The target is the beta subunit of bacterial biphenyl 2,3-dioxygenase.

Target sequence: MISPELEREVVTFLLREAELLDEGRYQEWLALLTEDVRYIVPVQVTGEVETEQEVSMNHLDEDRASLELRIRRLETPYAWAERPRSRTRHFLSNIRVYPGERADEVLVRSNLLLVRSRGDDSQAEWISGERQDLLRRVNGEWRLARRVVVLDHSVVPVRSLSMLL

Starting antibody Fv, numbered sequentially along each chain: VH: EVQLVESGGGLVQPGGSLRLSCAASGFEFDFFSIHWVRQAPGKGLEWVAKIATMFGLTYYADSVKGRFTISADTSKNTAYLQMNSLRAEDTAVYYCSRESLLSPGSTLEYWGQGTLVTVSS VL: DIQMTQSPSSLSASVGDRVTITCRASQDISSYAAWYQQKPGKAPKLLIYSDSKLASGVPSRFSGSRSGTDFTLTISSLQPEDFATYYCQQYYSAFIMTFGQGTKVEIK

This is the structural model for those sequences.
Amino acid sequence: MISPELEREVVTFLLREAELLDEGRYQEWLALLTEDVRYIVPVQVTGEVETEQEVSMNHLDEDRASLELRIRRLETPYAWAERPRSRTRHFLSNIRVYPGERADEVLVRSNLLLVRSRGDDSQAEWISGERQDLLRRVNGEWRLARRVVVLDHSVVPVRSLSMLL
Amino acid sequence: EVQLVESGGGLVQPGGSLRLSCAASGFEFDFFSIHWVRQAPGKGLEWVAKIATMFGLTYYADSVKGRFTISADTSKNTAYLQMNSLRAEDTAVYYCSRESLLSPGSTLEYWGQGTLVTVSS
Amino acid sequence: DIQMTQSPSSLSASVGDRVTITCRASQDISSYAAWYQQKPGKAPKLLIYSDSKLASGVPSRFSGSRSGTDFTLTISSLQPEDFATYYCQQYYSAFIMTFGQGTKVEIK
Repeated sequence: MISPELEREVVTFLLREAELLDEGRYQEWLALLTEDVRYIVPVQVTGEVETEQEVSMNHLDEDRASLELRIRRLETPYAWAERPRSRTRHFLSNIRVYPGERADEVLVRSNLLLVRSRGDDSQAEWISGERQDLLRRVNGEWRLARRVVVLDHSVVPVRSLSMLL
Repeated sequence: EVQLVESGGGLVQPGGSLRLSCAASGFEFDFFSIHWVRQAPGKGLEWVAKIATMFGLTYYADSVKGRFTISADTSKNTAYLQMNSLRAEDTAVYYCSRESLLSPGSTLEYWGQGTLVTVSS
Repeated sequence: DIQMTQSPSSLSASVGDRVTITCRASQDISSYAAWYQQKPGKAPKLLIYSDSKLASGVPSRFSGSRSGTDFTLTISSLQPEDFATYYCQQYYSAFIMTFGQGTKVEIK
């Protein structure tokens, strides 16, 4: 039901977003978000759950204000003064676009491979998962309104959760 | 047209079990969380459980932890509430509901008509 | 746990009256409060989200406001179809929600 032209617009948006994040252009990235954006990374500790037991969880649940605070922390001069900044690379694949519930919205599923490299390390760190996105067209431009990222890893280092996914 | 239809309510003895179903249609089931909310006769609304349907992530109110299990079958667009060790205070109309996209988060815009569960000896 | 304390538990009013219902959150929840209307034998209906935004199809006589942790639902001129029970709800976390105890608005 999604036209090839609409699909291409959405893919172009996601690729530009990834470029901004990889280049550390965080203020331009914030401009790609709606005012009511929600950014959710559920992290579930996988102990096998019986029908009468509850799964225990840690997670990120952020709105625009908290994302702005996180970006201030990423831009801290102290982190830059001691070492070169690490590089991230967002690889997006298997992008699937669905009609939203409004004409100005689309729903998107995509796979994420995020690689972080530091110039003095012999090993890159990586994390993978799936994203569910709600995109909304605002004044003719696409913006991210909701992102849910479910990571493939059952144990996630705290430093990996500081990256923008 | 978003539709949610609950089924599986009925009369059950204390200590018994019952499984409720919520058949969903009119939306991309995998993109949304489904909630169960109950209402005892003459009482207010009480949130019971939530499932993020595609990922199988579940959340429960303290009052039902360890006794109730929410699940979903994305191939059938159906959510379930398995209720075990039922007590008289579990007597209620049980609604299933879907989260709204109007404010990303857990507001509940679409509701079923409810199914009555009566726990009585 | 975030508790939502709603008052009054009931009130009696006449058509045309201005009605105000208050809900207090036990902690800061920002604007993440919603209001629902429920008529007997029916499922609840979302009225207000983000403390003050009207859901689709909700008449403009309904309004919501926030002062700190106090949230208010106002009906500016009560209509016959507004006699119902009203619930506030917090959704500060994307994972856990709670409702207020409810306010029954009865015809005088």

All structures and binding outcomes here are computed predictions, not measurements.

What do heavy L57->I and heavy P104->S do to the starting design?

Result: The mutant is predicted to bind worse. Heavy I57 keeps leucine's contact with target P42 but trades target Q44 for V150. In CDR-H3, proline rests against target D36, R38 and R146, whereas serine hydrogen-bonds to the backbone of target A145. That bond may not repay the lost packing in this pose, though either mutation could be responsible. The starting design remains the current lead.

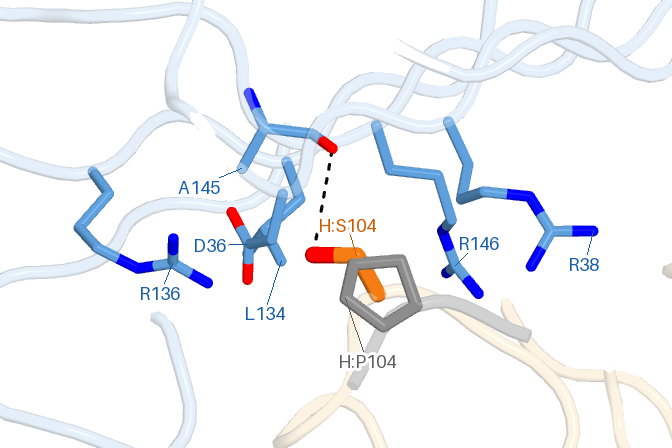
Heavy P104->S, with the old side chain gray, the new one orange, and target residues including D36, R38, A145 and R146 blue. Only one of the repeated predictions is pictured each time, with dashes for its possible hydrogen bonds; the text follows the consensus of the predictions, so the two can differ.

What about a pair of asparagines, heavy F32->N and heavy P104->N?

Result: This is a large predicted loss. In the current lead, heavy F32 lies against target E101, and heavy P104 against target D36, R38 and R146. Small polar amides may be poor substitutes for these rings, but the mutant cannot be placed reliably on the target, so its contacts are unknown.

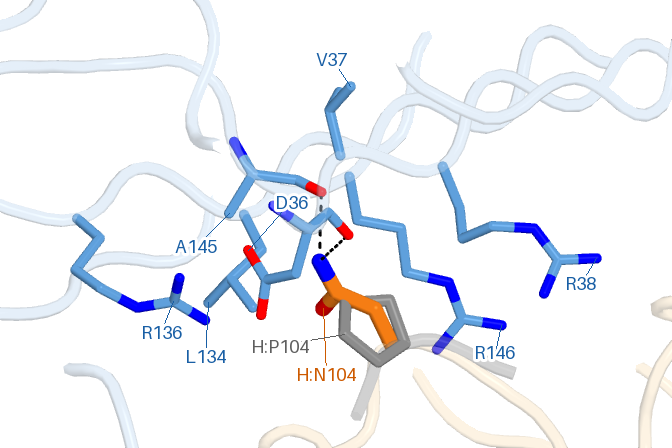
Heavy P104->N near target D36, R38 and R146.

How does the design respond to heavy Y59->R with light S93->I?

Result: It is predicted to bind far worse. Heavy Y59 only grazes target P42, as light S93 does target R38 and D61. The mutant has no dependable modelled pose, and such faint original contacts do not explain the loss.

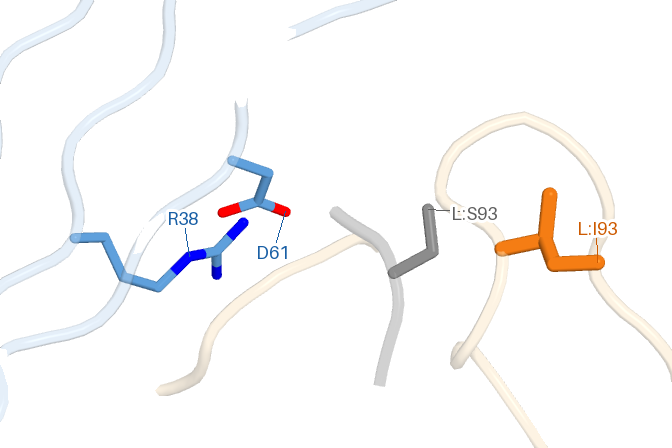
Light S93->I beside target R38 and D61.

What happens with heavy F55->H and light A94->W?

Result: The pair is predicted to boost binding. Light W94 keeps alanine's contact with target I40 and its backbone hydrogen bond to target D61, and now reaches target P42 and V148. Heavy H55 retains target V150 but gives up Q132 and V148, while light F95 loses its packing against target I40 and D61. The broad indole plausibly covers this hydrophobic strand surface better than a methyl group, although neither mutation is tested alone. Both carry forward into the current lead.

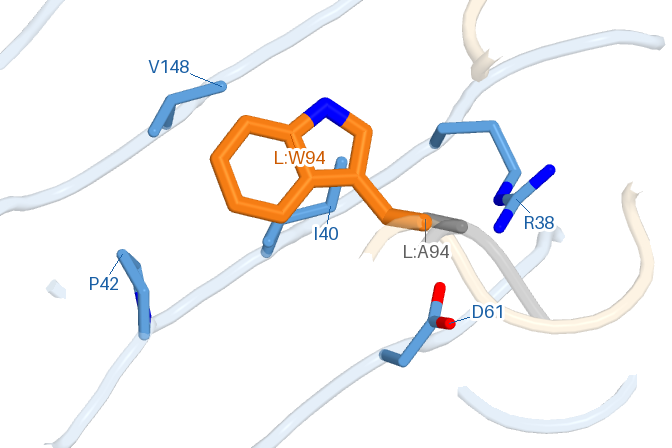
Light A94->W among target I40, P42, D61 and V148.

Where do heavy L57->N and light Y32->H take this design?

Result: They are predicted to diminish binding greatly. Before the change, heavy L57 touches target P42, Q44 and V150, and light Y32 leans on target R38. No trustworthy complex emerges afterward. An amide may suit the largely nonpolar patch poorly, and histidine offers arginine a smaller ring.

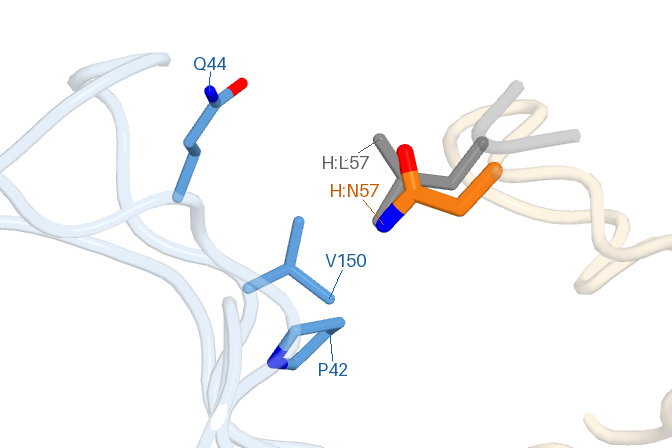
Heavy L57->N with target P42, Q44 and V150.

What is the effect of heavy A52->Y together with heavy L102->H?

Result: Predicted binding is about unchanged. Where alanine has no consistent contact, heavy Y52 hydrogen-bonds to target Q132 and lies against Q132 and V148. Heavy H102 replaces a marginally engaged leucine, meeting target R102 and hydrogen-bonding to target E105. Light F95 regains target D61, but light W94 loses target V148. Added contacts need not mean a net gain, perhaps because polar groups must shed water to make them. Neither mutation is kept.

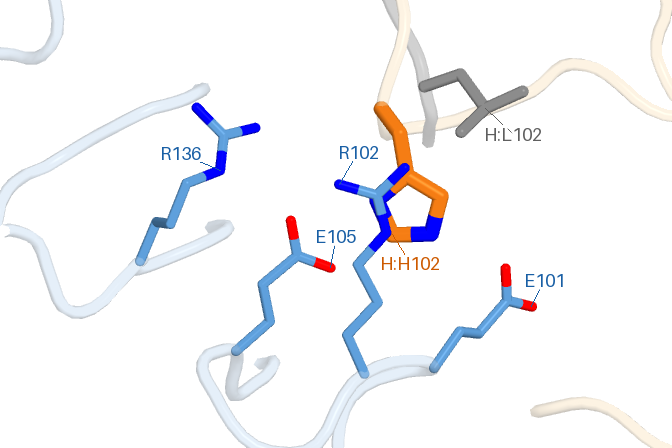
Heavy L102->H near target E101, R102, E105 and R136.

How does a mutant with heavy F32->K and light Y91->L fare?

Result: It is predicted to bind much worse. In the current lead, heavy F32 sits against target L107, while light Y91 just brushes target R38. A charged lysine could be unwelcome beside leucine, but with the mutant's pose unresolved, that remains a guess.

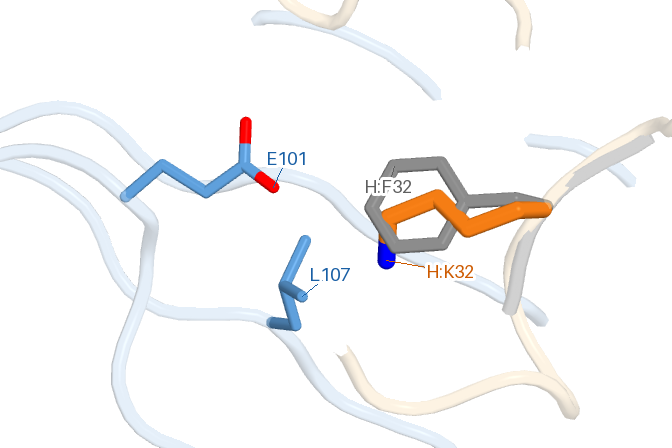
Heavy F32->K near target E101 and L107, with the mutant laid onto the earlier design's pose.

What follows from heavy D30->Y combined with heavy A52->Y?

Result: This brings a predicted gain. Heavy Y30 exchanges aspartate's salt bridge to target R109 for packing against it, and preserves the backbone hydrogen bond to target Q132. Heavy Y52 again adds a hydrogen bond to target Q132 and contact with V148. Light F95 recovers target D61, though light W94 loses target P42 and V148, and light Y32 loses target R38.

Tyrosine may suit these sites because its ring can lie along long polar side chains while its hydroxyl remains free to bond. Since heavy A52->Y also appears in a neutral pair, heavy Y30 is a tempting explanation, but neither mutation is isolated. Both join the current lead.

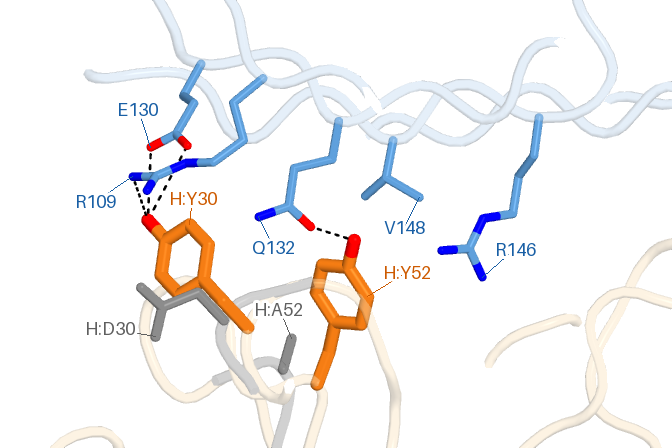
Heavy D30->Y and heavy A52->Y with target R109, Q132 and V148.

What do heavy Y59->G and heavy P104->V bring?

Result: The predicted loss is large. Glycine removes the faint contact with target P42. Heavy V104 keeps target R38 and bonds to it through its own backbone, but drops proline's contact with target D36. Light Y32 also loses its hydrogen bond to target D63, and light F95 leaves target H59 and D61, so part of the cost may lie in the light chain.

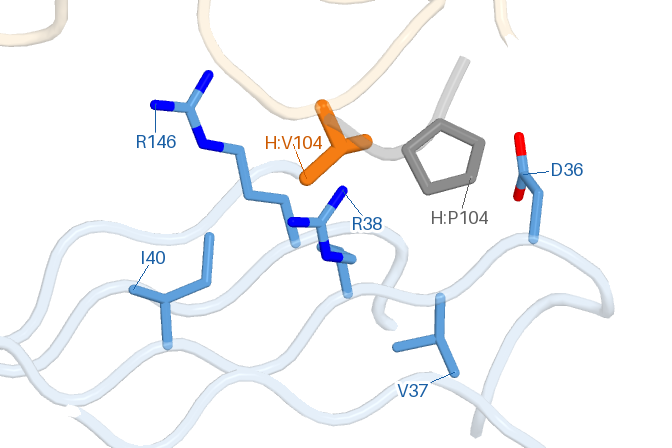
Heavy P104->V beside target D36, R38 and R146.

How does the interface take two positive charges, heavy Y52->R and heavy L57->K?

Result: The mutant is predicted to bind worse. Heavy R52 preserves the hydrogen bond to target Q132 and contact with V148, but loses tyrosine's packing against Q132. Heavy K57 leaves target P42 and hydrogen-bonds to target Q44 and the V43 backbone. These polar links may not make up for the packing surrendered.

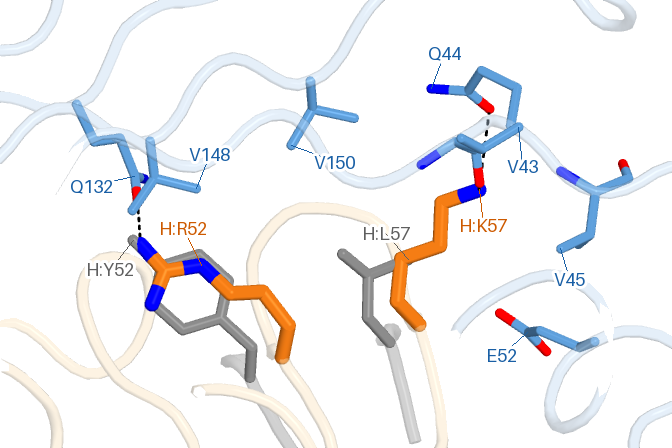
Heavy Y52->R and heavy L57->K with target V43, Q44, Q132 and V148.

And heavy Y52->E with heavy P104->N?

Result: These are predicted to diminish binding sharply. Heavy E52 loses tyrosine's hold on target Q132 and only skims target P42 and V148, unlikely partners for a carboxylate. Unlike proline, heavy N104 hydrogen-bonds to target R146 and the D36 and A145 backbones. Yet target R146 loses its salt bridge with heavy E99 and its bond to the heavy F31 backbone, so the new bonds may simply displace old ones.

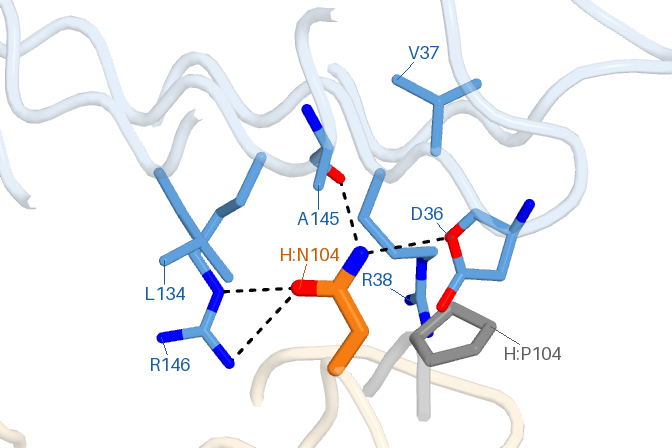
Heavy P104->N among target D36, R38, A145 and R146.

What happens when the neighbours heavy P104->S and heavy G105->T change together?

Result: The mutant is predicted to bind better. The pose shifts, and heavy S104 leaves proline's site at target D36 and R38 to hydrogen-bond with target E105 and R136. Heavy T105 merely grazes target R102, as glycine does R38. New hydrogen bonds join heavy H55 to target Q132, heavy S100 to target E101, and the heavy L101 backbone to target R146, while heavy Y30 loses its bond to target Q132.

The same serine accompanies a predicted loss in the first mutant, so context appears to matter. Replacing both proline and glycine may let the loop adopt a shape that fits this charged patch. This mutant becomes the current lead.

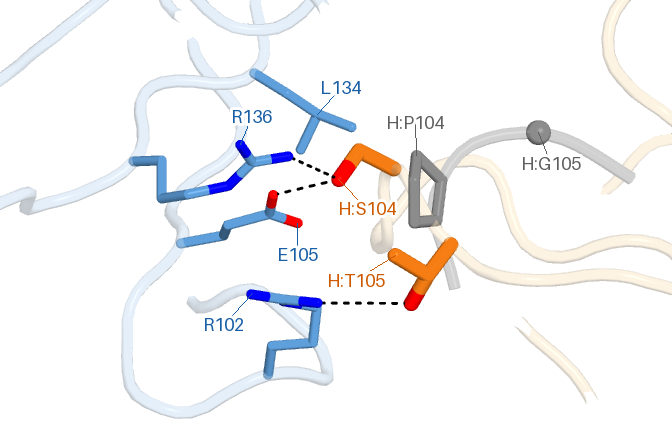
Heavy P104->S and heavy G105->T near target R102, E105 and R136, with the old binder laid onto the new pose.

What comes of heavy F31->L and light F95->L?

Result: A steep predicted loss follows. Heavy F31 normally lies against target Y98 and L107, and light F95 spans target I40, P42, H59 and D61. The mutant yields no reliable pose. Leucine is still hydrophobic, which suggests that a broad, flat ring matters at one or both sites.

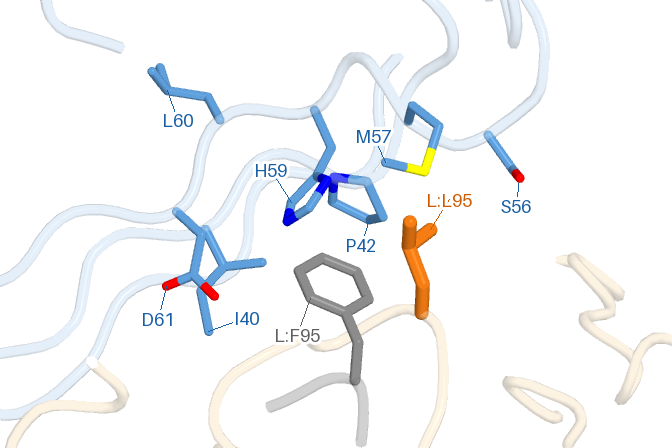
Light F95->L among target I40, P42, H59 and D61.

What about the isomer swaps heavy L57->I and heavy L101->I?

Result: The design is predicted to bind far worse. The pose moves, with heavy I57 leaving target P42 and V150 for Q44. Heavy I101 keeps its backbone bond to target R146 and adds contact with V148, but heavy S100 and L102 lose their hydrogen bonds to target E101. Branching nearer the backbone may unsettle the loops more than a new salt bridge from heavy R98 to target E101 can offset. The current lead stands.

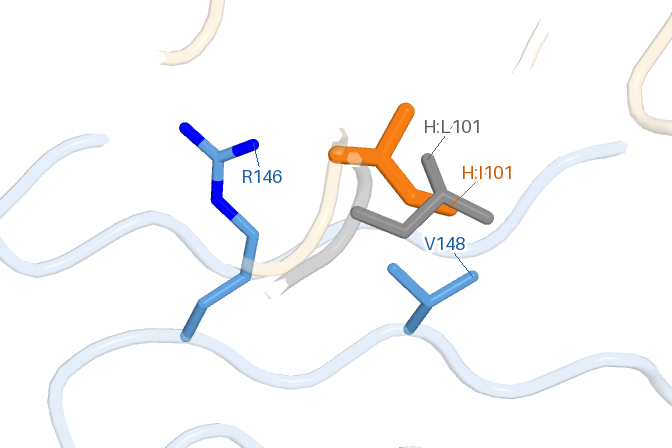
Heavy L101->I beside target R146 and V148, with the old binder laid onto the new pose.

The best design overall carries heavy D30->Y, A52->Y, F55->H, P104->S and G105->T, plus light A94->W. It has a confidently modelled interface and is predicted to bind far better than the start.

Final sequence: VH: EVQLVESGGGLVQPGGSLRLSCAASGFEFYFFSIHWVRQAPGKGLEWVAKIYTMHGLTYYADSVKGRFTISADTSKNTAYLQMNSLRAEDTAVYYCSRESLLSSTSTLEYWGQGTLVTVSS VL: DIQMTQSPSSLSASVGDRVTITCRASQDISSYAAWYQQKPGKAPKLLIYSDSKLASGVPSRFSGSRSGTDFTLTISSLQPEDFATYYCQQYYSWFIMTFGQGTKVEIK

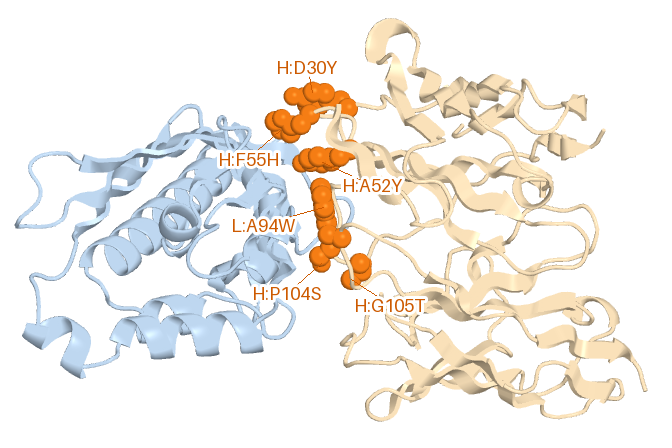
The whole final complex, with the target pale blue, the binder pale orange, and side chains that differ from the start as orange spheres.

So what does this target want from a binder? The predictions favor aromatic side chains across its strands: light W94 and F95 around target I40, P42 and V148, heavy F31 on target Y98 and L107, and heavy Y30 and Y52 on target R109 and Q132. Nearby, they favor leucine at heavy 57 against target P42 and V150, and accommodate heavy H55 bonding to target Q132. In CDR-H3, they favor small polar side chains and backbone groups that hydrogen-bond to target E101, E105, R136 and R146.

Because the mutations come in pairs, warnings about single positions are tentative. Still, the predictions disfavor charge at heavy 52, replacing heavy L57, removing the rings at heavy 31, 32 and 59 or light 32, 91 and 95, and replacing heavy P104 while its neighbour remains glycine.